The target was an anti-sigma factor antagonist from the bacterial family Micromonosporaceae, or possibly one domain of that protein. Its binding site was largely helical, with S57, S58, L60 and G61 on one stretch and T88, E91, I92, T93 and V95 on another, joined by loop residues such as L24, D56 and A94.

The target sequence: MELLLSSEQGHDCTIVAVTGDLDLSTSHQLRRRLQTAIEEGARQVVVDLGGVGFMDSSALGMLVVTFKQLRNLGGRLCLAAPRGITRTVIEITAVDKAIDVYDTVAEAEASAAGR

The starting binder, a nanobody of 118 residues: EVQLQESGGGLVQAGGSLRLSCAASGSLSSSYSMGWYRQAPGKQREVVAVIGSDGRAAYVDSVKGRFTISRDNAKNTVYLQMNSLKPEDTAVYYCNVFDVARAGLFEWGKGTLVTVSS

The two are predicted to dock like this:
């Protein structure tokens, strides 16, 4: 199963939108897209989870690693618009205590604007 | 390292019950989570249930009301009580741990086969 991925420039950030299930078989596709954005100079990154129906802990592990990578470069990774079981899993695993999570992409963009 | 050992799988008739167990060993923080996933033949692996260190649990819709996840923190063990089993529940069931405090540590067990006959 392939993810649908898109990247676009927001206000002072890069937005990577994900559609599909983020699991062991697909999370590497998002990891590669995020690494490419970082190599191209992205430092404020929003991962838009609005199109994600399922997410497992392998995908969360990859996001935590990328968050730490961006922090070490003086940047930031945050998550936007998780829904349904994806939001619940983020909360139960305490990922939301480590990575900022916003209800909407617009709110995530606003958080990057003054940075 | 963290190692995971599942047990409790088997063959059961539709409408029946099984209880899966999974013990974790190794270094984990005080706030790690555990979960159950499953992979049916020809399908991708999917989440079934997750449970946090405080006992909060979440379930995929297809198992709500039929499956219950629980954990014994003193034994680092997670359980999955599966009731009212259907042939669609046939899969290899994997437990996992996830530890955000350990850099997002993520480990799978080897899996245990559950077969539900009609």

Residues are numbered sequentially along each chain, without an antibody numbering scheme. The structures and outcomes described here all came from computational prediction, and no binding was measured. Each step made one mutation in the current lead, the best design up to that point, and was judged against it.

The first step was I51→M, in the binder's CDR2, where isoleucine only grazed the target's I92. The variant was predicted to bind about as well as the starting design, which remained the lead. Methionine stayed just as far from the heart of the interface, so its longer, more flexible chain apparently had little to offer.

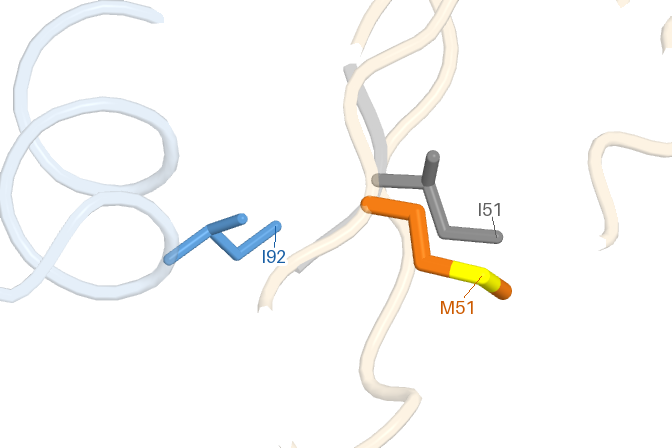
I51→M beside the target's I92, with the old side chain in gray, the new one in orange and target residues in blue. Only one of the repeated predictions is pictured each time, with dashes for its possible hydrogen bonds; the description keeps to bonds found in a majority of the models.

F98→Y altered a CDR3 ring that lay against the target's S57, L60, G61, T93 and V95. The mutation was expected to reduce affinity and was set aside. Tyrosine kept most of those neighbors but lost L60. Elsewhere in the binder, V100 parted from the target's V95, while V47 came to rest on the target's D56. The added hydroxyl probably fitted poorly in this largely nonpolar spot and shifted the ring.

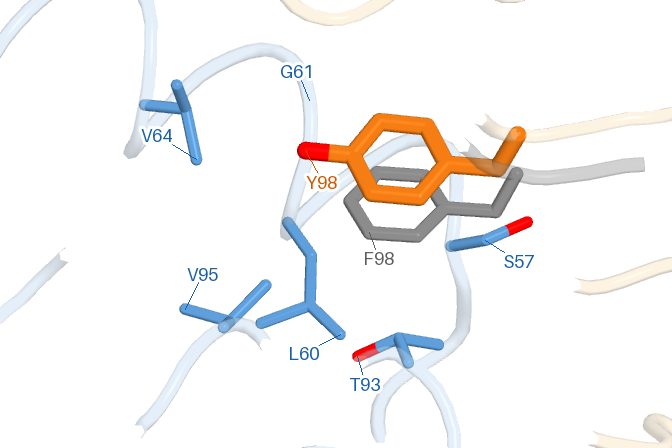
F98→Y among the target's S57, L60, G61, V64, T93 and V95.

In CDR1, the small side chain of S33 rested on the target's T93. With S33→Y, the design scored below the lead. Tyrosine still touched T93 and also reached the target's S57, packing against it and forming a hydrogen bond, but the binder's A58 lost hold of the target's T88. Making room for the ring may have cost more than the new bond returned.

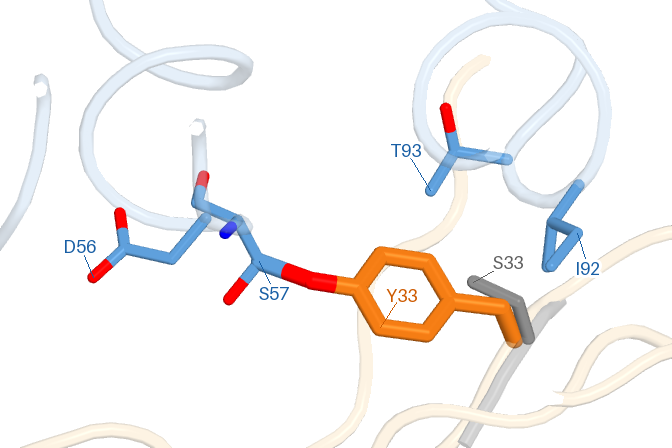
S33→Y with the target's D56, S57, I92 and T93.

The next step, V100→L, lengthened a CDR3 side chain that sat on the target's A94 and V95. Predicted binding was essentially unchanged, and valine was retained. Leucine preserved both contacts and extended to the target's V64. This hydrophobic patch seemed able to accommodate the extra carbon without rewarding it.

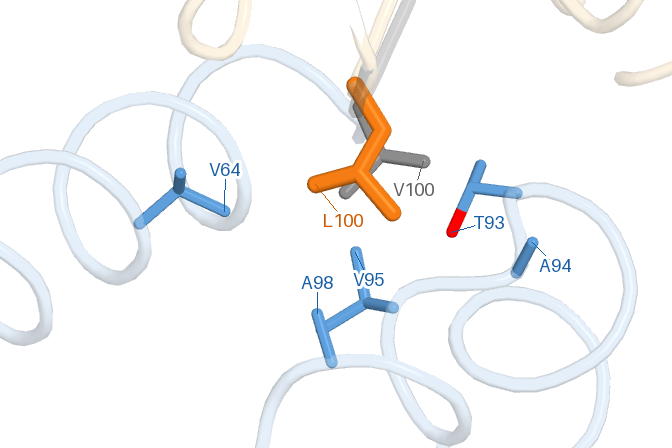
V100→L near the target's V64, T93, A94, V95 and A98.

F98→H returned to the phenylalanine lodged between the target's S57, L60 and G61 on one side and T93 and V95 on the other. By the model, this variant was far less likely to bind. It could not be placed on the target with confidence, so its contacts were unknown. Histidine is aromatic but smaller and much more polar, which suggested that a flat ring alone was not enough here.

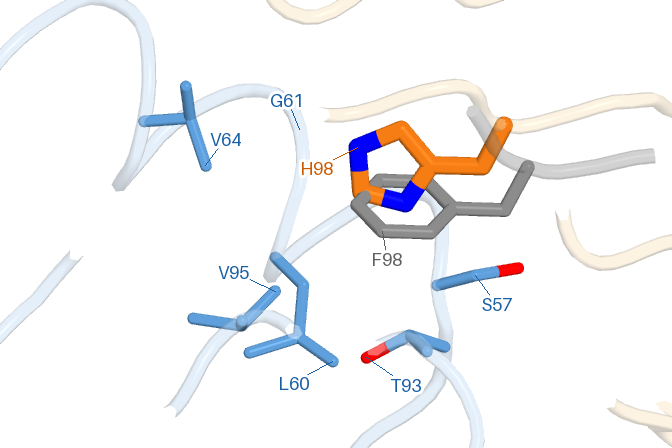
F98→H with the target's S57, L60, G61, V64, T93 and V95.

The binder's R56, in CDR2, lay against the target's I92 and donated a hydrogen bond to the backbone of its E91. R56→W scored about level with the lead and was not adopted. Tryptophan packed against both residues without making that bond. In the framework, Y37 lost its hydrogen bond to the backbone of the target's S57, and W108 left the target's L24. The broad indole surface may have roughly made up for these losses.

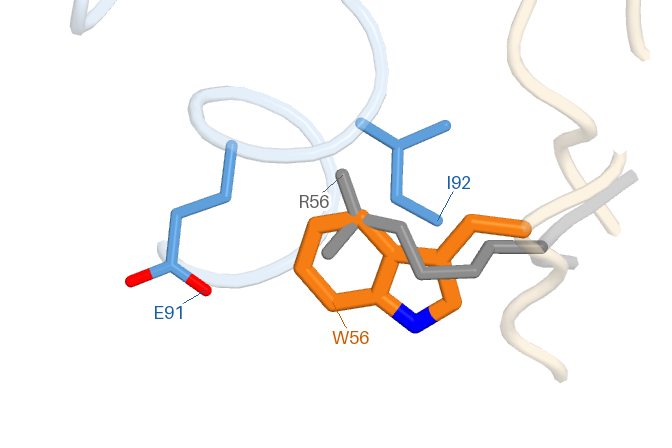
R56→W next to the target's E91 and I92.

A103→G removed a methyl group from a CDR3 residue that only brushed the target's V64, V65 and K68. This mutation was predicted to stabilize the complex, and the variant became the current lead. Glycine remained just as loosely associated with those residues, so the contacts did not explain the gain. Because glycine permits backbone angles that other residues disfavor, it may have let the loop settle more comfortably.

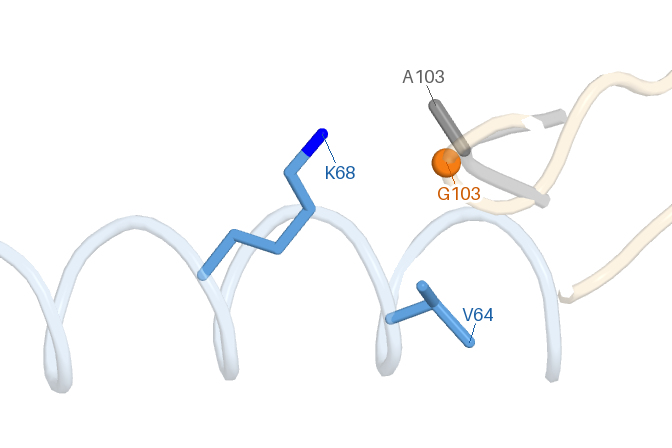
A103→G near the target's V64 and K68.

At the base of CDR3, N96 made only glancing contact with the target's S57. N96→L, built on the lead that now carried G103, was predicted to bind worse. Leucine did pack against S57, but it replaced an amide with a side chain unable to form hydrogen bonds. A polar neighbor probably suited the serine's hydroxyl better, and asparagine stayed.

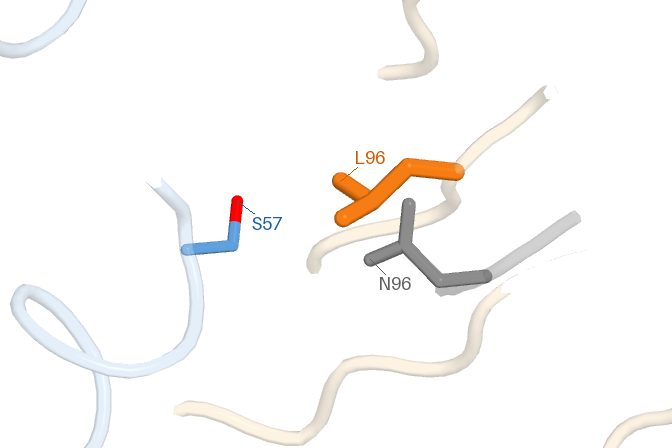
N96→L beside the target's S57.

F98→N put a short amide in place of the CDR3 ring that covered the target's S57, L60, G61, T93 and V95. The variant scored far below the lead. Asparagine barely reached S57 and L60 and lost the rest, and the binder's V100 came away from the target's A94. Taken with tyrosine and histidine, this pointed to a need for a large, wholly nonpolar side chain at binder position 98.

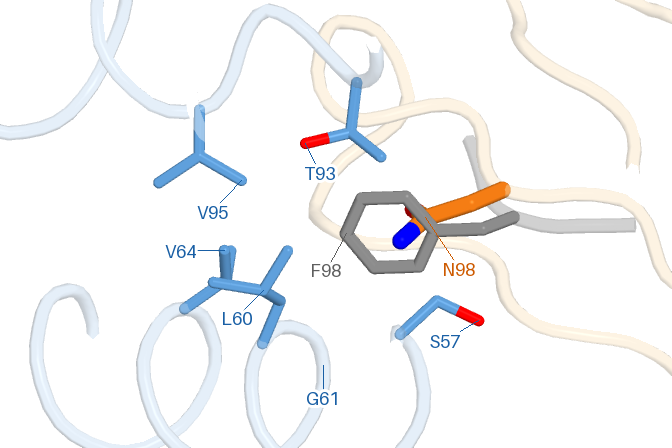
F98→N amid the target's S57, L60, G61, V64, T93 and V95.

S33→R brought a long, positively charged side chain to the CDR1 position where serine met the target's T93. It was expected to reduce affinity sharply, and no reliable arrangement of the complex emerged. Since tyrosine had also fared poorly, limited space was the likely common cause, with arginine perhaps adding the cost of burying a charge.

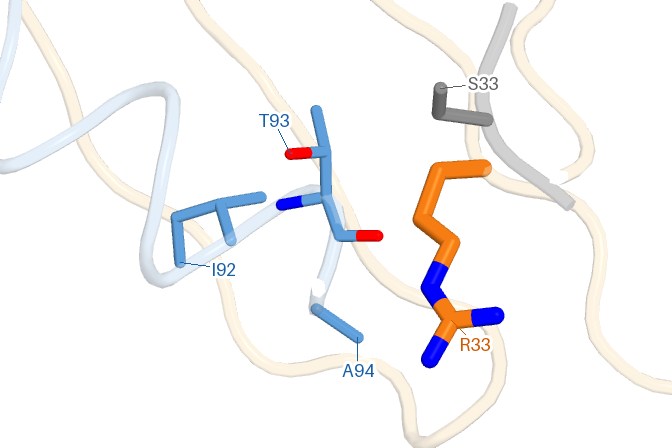
S33→R with the target's I92, T93 and A94.

I51→V shortened the CDR2 isoleucine at the fringe of the target's I92. The model found this design more likely to bind, and it took over as the lead, carrying V51 together with G103. Valine touched I92 as faintly as isoleucine and methionine had, leaving no obvious explanation at the interface. The smaller side chain may have adjusted packing within the nanobody and, through it, the set of CDR2.

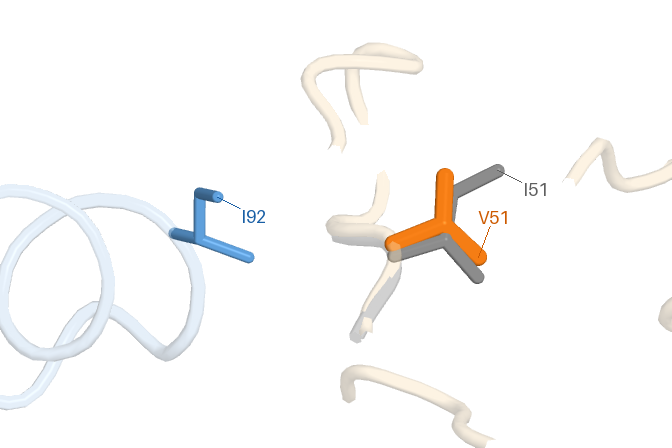
I51→V near the target's I92.

The binder's A57, also in CDR2, likewise just skirted the target's I92. A57→L was predicted to destabilize the complex and was dropped. Leucine came no closer to I92, but contacts shifted around it. The binder's R56 exchanged the salt bridge it made with the target's E91 in the current lead for a backbone hydrogen bond. In the framework, Y37 lost a hydrogen bond to the target's D56, and V47 lost its packing on the same residue. New contacts, from the binder's Y37 to the target's F54 and from its N96 to the target's S57, apparently did not compensate.

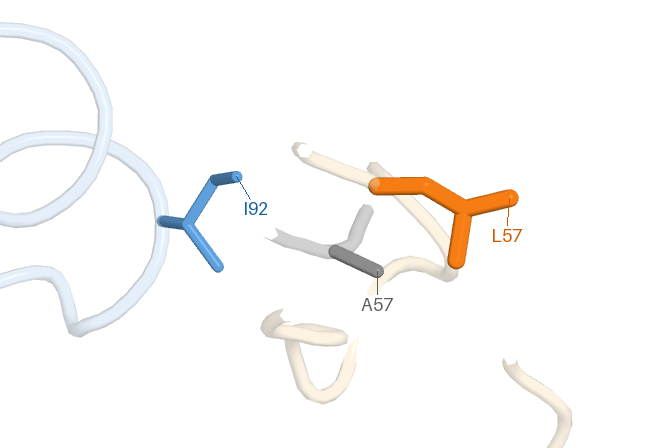
A57→L beside the target's I92.

F106→N replaced a CDR3 ring that lay over the target's S57 and S58. The result scored below the lead. Asparagine stayed against S57 and hydrogen-bonded to both its side chain and its backbone, but no longer covered S58. The binder's N96 also bonded to S57, and its A58 met the target's T88. However, the framework lost the Y37 hydrogen bond and V47 packing at the target's D56, along with W108's contact with the target's L24. The ring's breadth seemed to matter more than the added polar bonds, perhaps because it helped seat the neighboring framework.

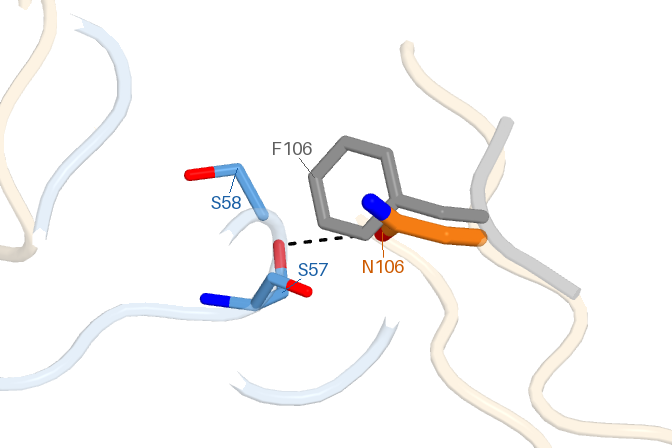
F106→N with the target's S57 and S58.

A57→M placed an unbranched, flexible side chain where the binder's alanine had scarcely touched the target's I92. This variant was predicted to bind worse than the lead. Methionine gained no real contact with I92, and the binder's framework residue V60 lost its packing on the target's F54. As with leucine, extra bulk here appeared to disturb other parts of the interface while adding nothing locally.

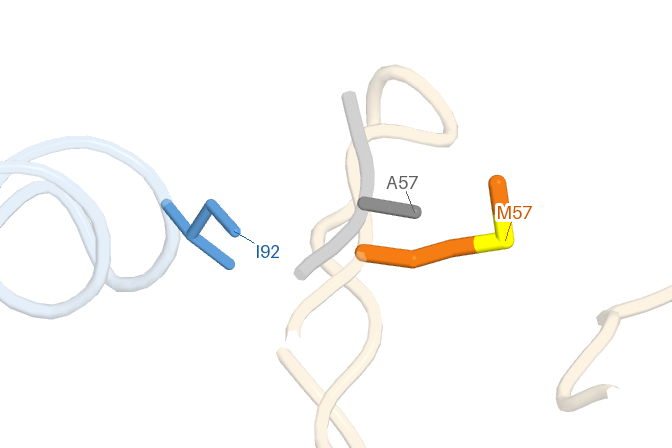
A57→M next to the target's I92.

V100→I added a carbon to the CDR3 valine resting on the target's A94 and V95. By the model, the variant was much less likely to bind, and valine was kept. Isoleucine held those contacts and also reached the target's V64 and A98, while the binder's V60 separated from the target's F54. The contacts alone hardly accounted for so large a drop. Leucine had been tolerated, though in an earlier lead, so shape may have mattered more than size: isoleucine branches next to the backbone and has fewer ways to position its extra carbon.

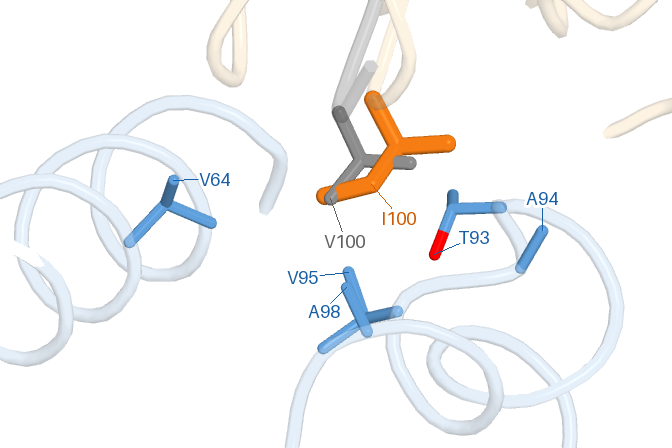
V100→I among the target's V64, T93, A94, V95 and A98.

G52→Y introduced an aromatic ring into CDR2 at a glycine that lay only lightly against the target's I92. It was predicted to destabilize the complex severely, and the model found no dependable way to position the binder. There may have been no room for a ring so near the target's helix, or the loop may have relied on glycine's backbone freedom.

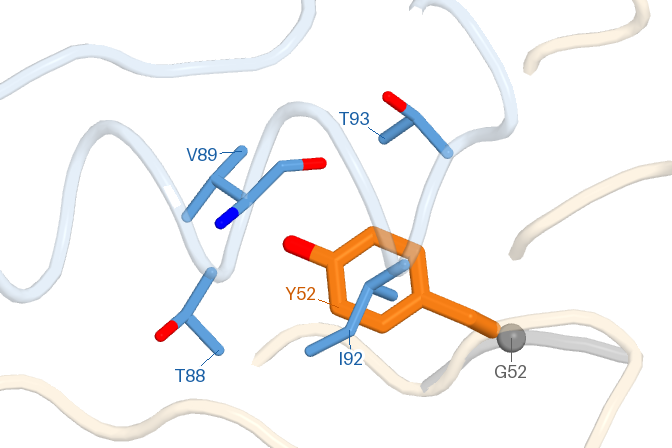
G52→Y overlaid on the current lead's pose, with the target's T88, V89, I92 and T93.

The best design overall was therefore I51→V/A103→G, which was predicted to bind far better than the starting nanobody and had a confidently modelled interface.

Its sequence: EVQLQESGGGLVQAGGSLRLSCAASGSLSSSYSMGWYRQAPGKQREVVAVVGSDGRAAYVDSVKGRFTISRDNAKNTVYLQMNSLKPEDTAVYYCNVFDVARGGLFEWGKGTLVTVSS

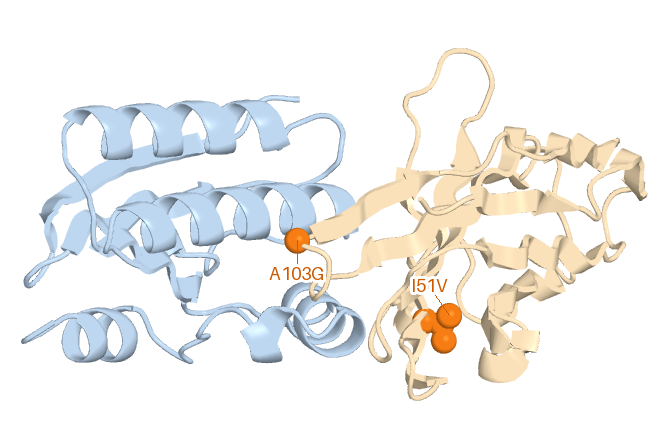
The whole final complex, with the target in pale blue, the binder in pale orange and the mutated positions 51 and 103 as orange spheres.

The predictions favored a binder built around a nonpolar CDR3 core. Phenylalanine at position 98 spanned the target's S57, L60, G61, T93 and V95, valine at 100 (or leucine, in the starting background) covered A94 and V95, and phenylalanine at 106 lay over S57 and S58. In CDR2, V50 and R56 held the target's I92, and R56 paired with its E91, although tryptophan had served about equally well early on. The framework completed the modelled interface: Y37 and V47 met the target's D56, V47 and V60 its F54, R45 and W108 its L24, and Q44 hydrogen-bonded to its S25.

Around that core, the model preferred small binder residues, namely serine at 33, valine at 51, glycine at 52 and 103, and alanine at 57, together with a polar asparagine at 96. It disfavored more polar replacements for either phenylalanine, isoleucine at 100, and added bulk at 33, 52 or 57. New contacts were no guarantee of better predicted binding, and both gains came from trimming side chains that hardly touched the target.